User: The target is a DUF6314 domain-containing protein from Rhodobacterales.

Target sequence: MSKDSAVRQLSDFEGVWQITRKIIHADGTVARFNGTGTFVCVQSGLVYDESGALQFEMQRTDVSGAAELGPKITGTRRYFWDTPDDGSGADHVPVRFADGRAFHLVPLGGGDAAHWCDPDQYDVSYDFTQWPVWEAVWHVRGPRKDYVMTSQYCR

Starting nanobody, numbered sequentially along the chain: QVQLQESGGGLVQPGGSLRLSCAASGFTIGDHNMYWVRQAPEKGLEWVSTILGGTGSTYYKESVKGRFTVSRDNAKNTLYLQMNSLKPEDAAQYYCATDDDRIPGPVLGYRGQGTQVTVSS

The two are predicted to dock like this:
């Protein structure tokens, strides 16, 4: 089985990506996000900025099955994707929040990562097997949050 | 740590009014999108209103426009929902919420315990 196209280098992410995202809460609330994410090369790695519009799915009002979408709400986010360390950490990309605190490690071969922010657990799975289409699926669980977020990136 | 505590719910007759409060700690509400959502028995969670961080622009579900007003007091770090002309279909557990600040874009990532609004004659 060939997995060669699934193994990434940090530089592969550079540039502009179209983002389609769906957020499903355990209580049934659904929201969608459509926008762009941009990785820009800097000395320490890549700076990632995204922007776009979020819309809640409203309750259906007809029998067609199509969800009515609420108003567009602008959203933005920044992360730093750092150049991997020499040696034993070279196959993972450290990701930091905009304020510099550590977030998680992206496995360049795809697969799982996690972040613990007491009392909440953030688990993510990256899929690079359809590059340049890639996906991140977050499962987030805590006392008052329980949602799955699927983000698909393409260019 | 983000904490949200709702209050101000109660029993009201149709046509009555209530003002809900949401005391926030662990973040500055004026910098973040804030939401009111509600859940009636055996129904899913329903978005009601949003006030944007920074600008303070407001958005409402169509069925509550003109009756509900979302606002905030940044000095008290408190979100409000003024509910006028209440109808039986407004009866629900009401929650305030904000975005999860850890991952991109997920609304309602932090949510309080809720406060009950009951509308009956």
């Amino acid at each position: 089985m060939s997995k060669d196209s699934a193994v990434r280098q940090l530089s592969d992410f550079e540039g502009v990506w179209q983002i389609t995202r769906k957020i499903i809460h355990a209580d049934g609330t659904v929201a969608r996000f459509n926008g762009t994410g941009t990785f820009v090369c800097v000395q320490s790695g890549l700076v990632y900025d995204e922007s776009g519009a979020l819309q809640f799915e409203m309750q259906r009002t007809d029998v067609s099955g199509a969800a009515e979408l609420g108003p567009k709400i602008t959203g933005t986010r920044r992360y730093f994707w750092d150049t991997p360390d020499d040696g034993s950490g070279a196959d993972h990309v450290p990701v930091r929040f905009a304020d510099g605190r550590a977030f998680h490690l992206v496995p360049l071969g795809g697969g799982d990562a996690a972040h613990w922010c007491d009392p909440d657990q953030y688990d993510v799975s990256y899929d690079f097997t359809q590059w340049p289409v890639w996906e991140a699926v977050w499962h987030v669980r805590g006392p008052r949050k329980d949602y799955v977020m699927t983000s698909q990136y393409c260019r | 740590q983000v904490q949200l505590q709702e209050s101000g719910g109660g029993l009201v007759q149709p046509g009555g009014s209530l003002r809900l409060s949401c005391a926030a700690s662990g973040f500055t509400i004026g910098d973040h999108n804030m939401y009111w959502v509600r859940q009636a028995p055996e129904k899913g969670l329903e978005w009601v209103s949003t006030i944007l961080g920074g600008t303070g622009s407001t958005y409402y579900k169509e069925s509550v426009k003109g009756r509900f007003t979302v606002s905030r007091d940044n000095a008290k770090n408190t979100l409000y929902l003024q509910m006028n002309s209440l109808k039986p279909e407004d009866a629900a557990q009401y929650y305030c919420a904000t975005d999860d600040d850890r991952i991109p874009g997920p609304v309602l990532g932090y949510r309080g315990q809720g406060t009950q609004v009951t509308v009956s004659s």

All structures and outcomes here are computed predictions, not measurements.

Round 1 mutates the binder with I103G. What happens?

Model: Ile103, in the binder's CDR3 loop, rests against target Phe103, Tyr122, Trp138, Tyr147 and Met149. The mutation is predicted to boost binding, giving a new running best. Glycine keeps only the backbone hydrogen bond to target Tyr79. Lost packing does not explain a gain, but added flexibility may let the loop settle differently.

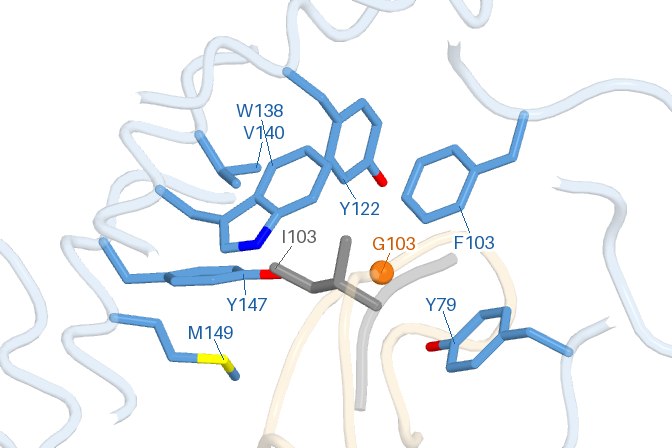
I103G near target Tyr79, Tyr122 and Trp138, with the old side chain gray, the new residue orange and the target's residues blue. In every panel, a dashed line is a polar contact in that particular model; the text counts only contacts that most of the models share.

User: What about P106G+V107A in round 2?

Model: In the running best, Pro106 touches target Phe33 and Gly75 through Arg77, while Val107 meets target Ile23, Tyr147 and Met149. The pair outperforms in silico and is carried forward. Gly106 only grazes the target, Ala107 retains target Tyr147, and binder Gly103 and Leu108 gain backbone hydrogen bonds to target Arg77 and His25. Smaller residues may ease the backbone's fit, though neither mutation can be credited alone.

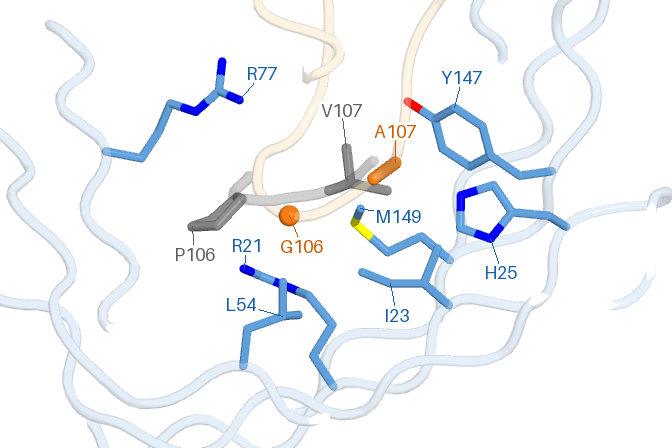
P106G+V107A with target Ile23, Leu54, Arg77 and Tyr147.

User: How does round 3, R102K+G103I, fare?

Model: Arg102 contacts target Cys117, and Gly103 hydrogen-bonds through its backbone to target Arg77 and Tyr79. This variant is inferior by the score and is dropped. Ile103 regains much of its hydrophobic packing but loses the Tyr79 bond. Lys102 picks up that bond and aromatic contacts, yet lies near target Arg101. Charge repulsion or displacement of binder Pro104 could be responsible.

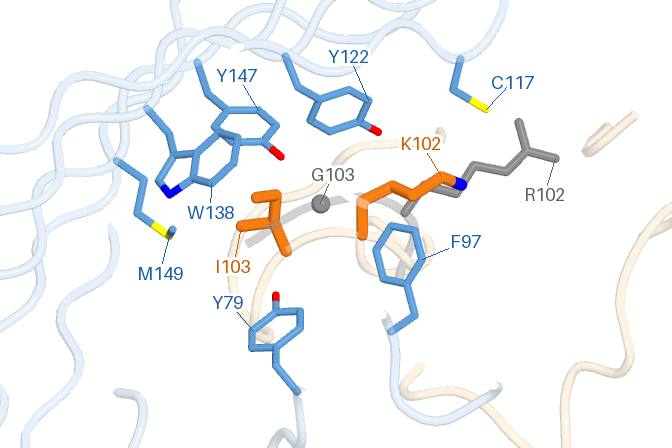
R102K+G103I with target Tyr79, Phe97, Cys117 and Trp138.

User: Round 4 is Y35L+L108D. What changes?

Model: Tyr35, in CDR1, leans on target Phe56. Leu108 touches target His25, Thr29 and Phe56, with a backbone bond to His25. The variant is predicted to bind far more weakly, so the running best stands. Leu35 still reaches Phe56, but Asp108 makes almost no contact. A charge probably suits this largely nonpolar patch poorly, although the mutations are not separated.

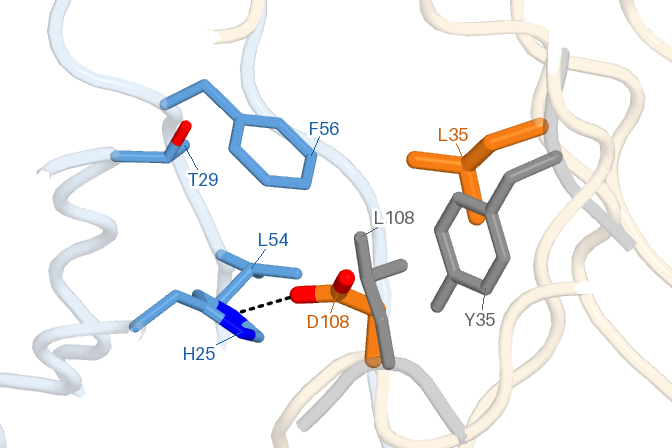
Y35L+L108D with target His25, Thr29, Leu54 and Phe56.

User: And P104Q+A107F in round 5?

Model: Pro104 sits against target Tyr122, Trp138 and Met149, and Ala107 against target Tyr147. The pair underperforms badly in silico and is discarded. Gln104 hydrogen-bonds to target Tyr79 and Phe107 reaches target Ala31, Leu54 and Phe56, but the binder's framework residues Leu45 and Trp47 lose contacts. Extra bulk or the loss of proline's rigidity may shift the whole binder.

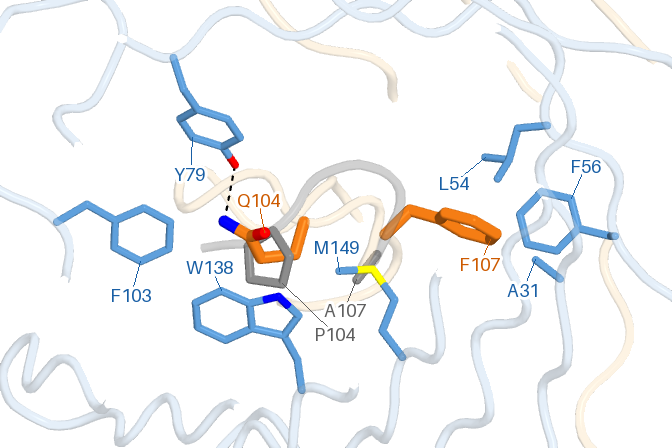
P104Q+A107F with target Ala31, Phe56, Tyr79 and Trp138.

User: What does D100I do in round 6?

Model: Asp100 forms a salt bridge with target Lys145 and hydrogen bonds with target Arg77, Tyr122 and Tyr147. Replacing it is predicted to diminish binding, so aspartate stays. Ile100 merely brushes Arg77, and the likely cost is a polar network that a hydrocarbon side chain cannot maintain.

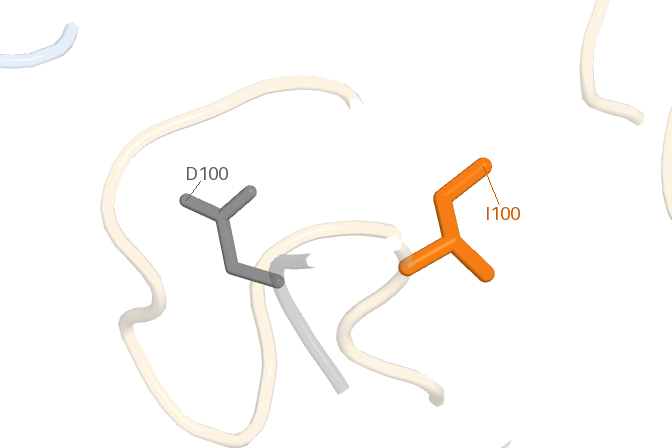
D100I, with the old binder laid onto the new pose and no target residue close enough to draw.

User: Round 7 brings Y59I+L108I. How does it compare?

Model: Tyr59, in CDR2, lies against target Lys72 and Ile73, while Leu108 touches target His25, Thr29 and Phe56. The result is inferior by the score and is not kept. Ile59 trades Lys72 for target Pro71, and Ile108 loses Thr29. Both remain hydrophobic, so shape may matter at either site.

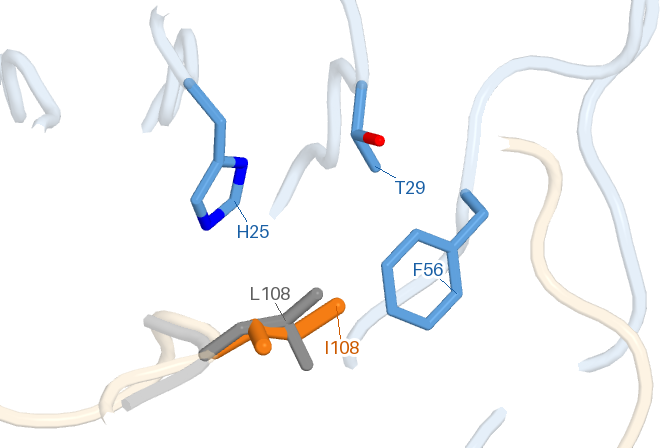
L108I with target His25, Thr29 and Phe56.

User: What about G103V+G105F in round 8?

Model: Gly103 offers backbone bonds to target Arg77 and Tyr79, and Gly105 only skims the surface nearby. This design is predicted to bind more tightly and becomes the running best. Val103 keeps both bonds and adds packing with target Tyr122, Trp138, Tyr147 and Met149. Phe105 meets target Phe33, Leu54, Thr74, Gly75 and Arg77, while its backbone bonds to target Arg21 and Glu50. Together they seem to fill space without sacrificing hydrogen bonds.

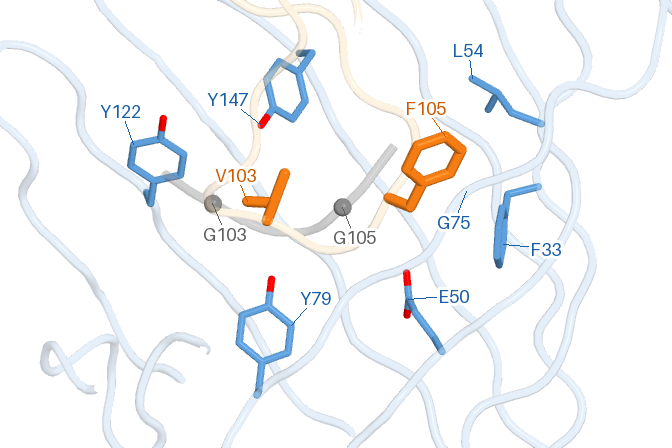
G103V+G105F with target Phe33, Glu50, Leu54, Tyr79 and Tyr122.

User: How does Y35R+Y59Q do in round 9?

Model: Tyr35 contacts target Phe56, and Tyr59 contacts target Lys72 and Ile73. The pair is predicted to diminish binding sharply and is dropped. Both new residues hardly reach the target, and binder Leu45, Trp47 and Thr50 lose packing. The aromatic rings probably support this hydrophobic flank better than flexible polar chains do.

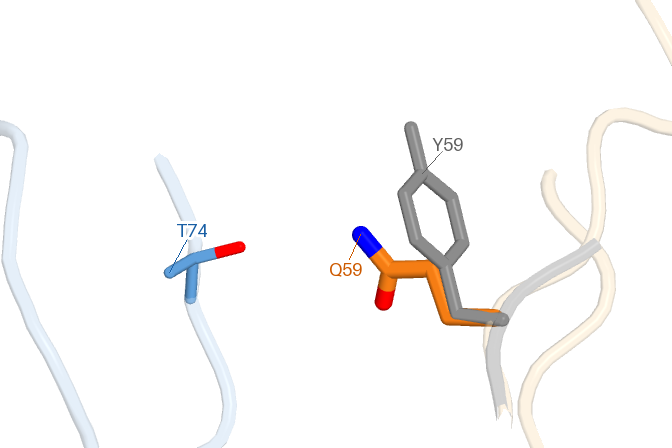
Y59Q near target Thr74, with the old binder laid onto the new pose.

User: Round 10 is F105L. What follows?

Model: Phe105 lies among target Phe33, Leu54, Gly75 and Arg77. Leucine is about level by the score, so phenylalanine stays. Leu105 keeps the backbone bonds to target Arg21 and Glu50 and covers much the same patch, suggesting that a ring is unnecessary.

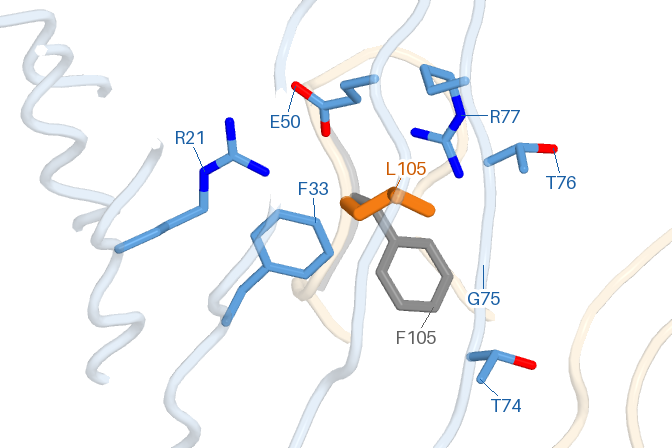
F105L with target Arg21, Phe33, Glu50 and Arg77.

User: And R102S in round 11?

Model: Arg102 now touches target Phe97, Cys117 and Tyr122, bonds to target Tyr79, and sits near target Arg101. Predicted binding is essentially unchanged, and the running best stands. Ser102 loses the Cys117 contact and the like-charge pairing but keeps the rest, so the two effects may cancel.

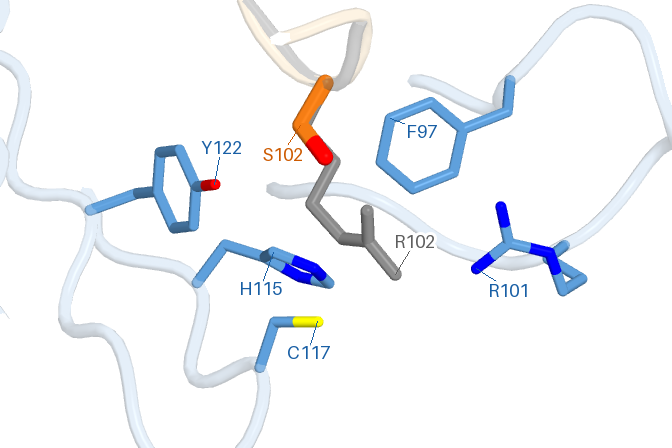
R102S with target Phe97, Arg101, Cys117 and Tyr122.

User: What comes of D101E+F105I in round 12?

Model: Asp101 makes a backbone bond to target Arg77, and Phe105 covers the patch around target Phe33. The variant performs comparably in silico and is not adopted. Glu101 rests against Arg77 without that bond, while Ile105 makes the same contacts as leucine did. Both changes appear conservative enough to preserve the fit.

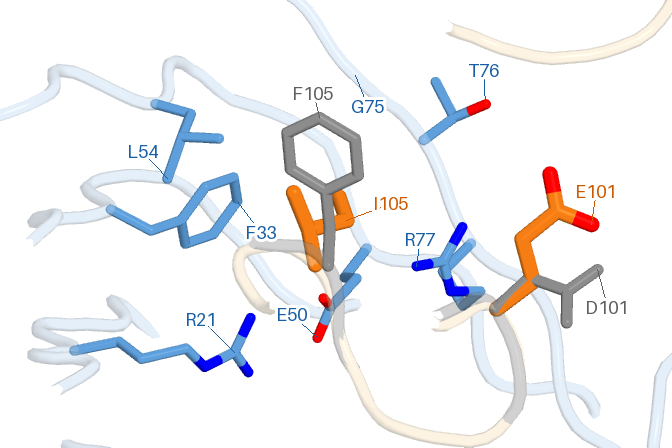
D101E+F105I with target Arg21, Phe33, Glu50 and Arg77.

User: Round 13 tries L52V+F105I. What is the result?

Model: Leu52, in CDR2, only grazes target Ile73 and Thr74, while Phe105 sits by target Phe33 and Leu54. The designs roughly tie by the score, leaving the running best in place. Val52 remains peripheral and Ile105 retains the backbone bonds and Phe33 contact, which probably explains the tolerance.

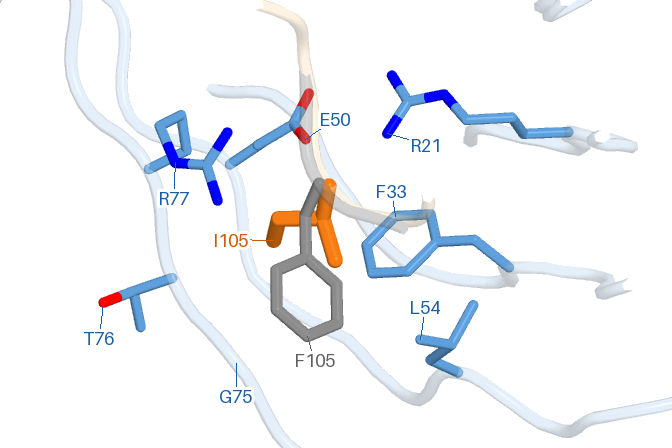
F105I with target Phe33, Glu50, Gly75 and Thr76.

User: What about G106E in round 14?

Model: Gly106 lightly touches target Ile23, Leu54 and Met149. With glutamate, the design is predicted to bind much more weakly and is rejected. Glu106 presses against target Ile23, Tyr147 and Met149, while binder Val2, Trp47 and Tyr59 lose contacts. Placing a charge on this hydrophobic surface is probably costly and may disturb the pose.

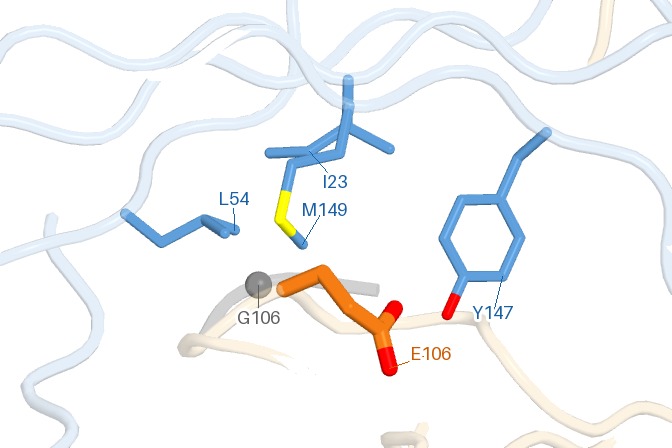
G106E with target Ile23, Leu54, Tyr147 and Met149.

User: How does V103A fare in round 15?

Model: Val103 nestles against target Tyr122, Trp138, Tyr147 and Met149. Alanine is predicted to bind about as well, and valine is retained. Ala103 touches only Tyr122 of those four but keeps the backbone bonds to target Arg77 and Tyr79, suggesting that they matter more than bulk.

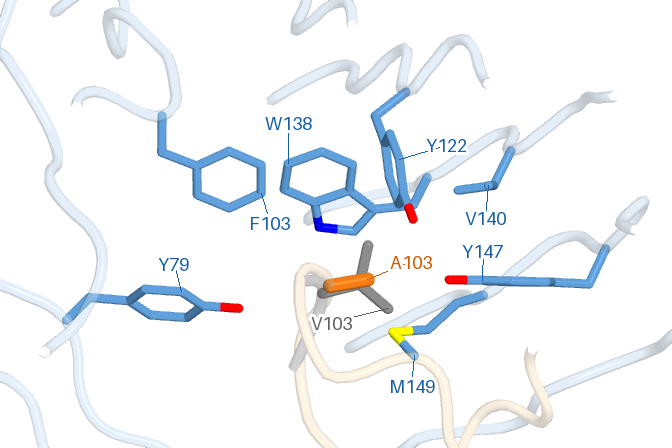
V103A with target Tyr79, Tyr122, Trp138 and Tyr147.

User: Which design is best overall?

Model: The round 8 design, which carries I103V+G105F+P106G+V107A relative to the start. It is far superior to the starting nanobody by the score, and its interface is predicted with confidence.

Its sequence: QVQLQESGGGLVQPGGSLRLSCAASGFTIGDHNMYWVRQAPEKGLEWVSTILGGTGSTYYKESVKGRFTVSRDNAKNTLYLQMNSLKPEDAAQYYCATDDDRVPFGALGYRGQGTQVTVSS

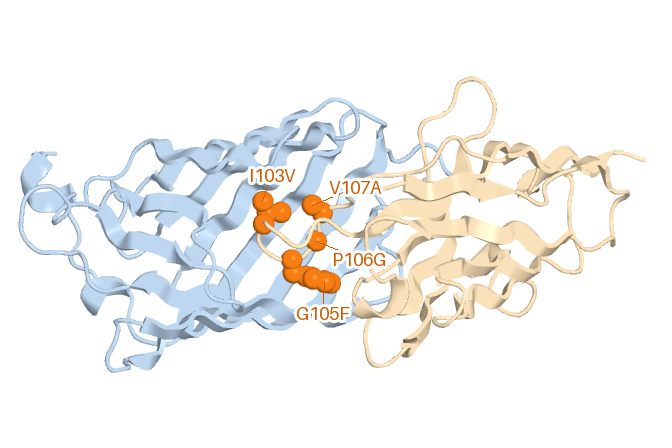
The final complex, with the target pale blue, the binder pale orange and the side chains that differ from the start as orange spheres.

User: What does this target want from a binder?

Model: The predictions favor a CDR3 whose backbone hydrogen-bonds to target Arg21, His25, Glu50, Arg77 and Tyr79, with binder Asp100 engaging target Lys145, Tyr122 and Tyr147. Along that loop they favor valine or alanine at 103, a sizeable hydrophobic residue at 105 (phenylalanine, leucine or isoleucine), and glycine at 106. Paired mutations also support keeping binder Pro104, Ala107 and Leu108, along with Tyr35 and Tyr59, which join framework Trp47 in covering target Phe56 and Ile73. Binder positions 52, 101 and 102 look more forgiving.

The predictions disfavor a hydrophobic replacement for Asp100 and a negative charge at 106. Less certainly, since these changes come in pairs, they disfavor a negative charge at 108, extra bulk at 104 and 107, and flexible polar side chains in place of the binder's Tyr35 and Tyr59.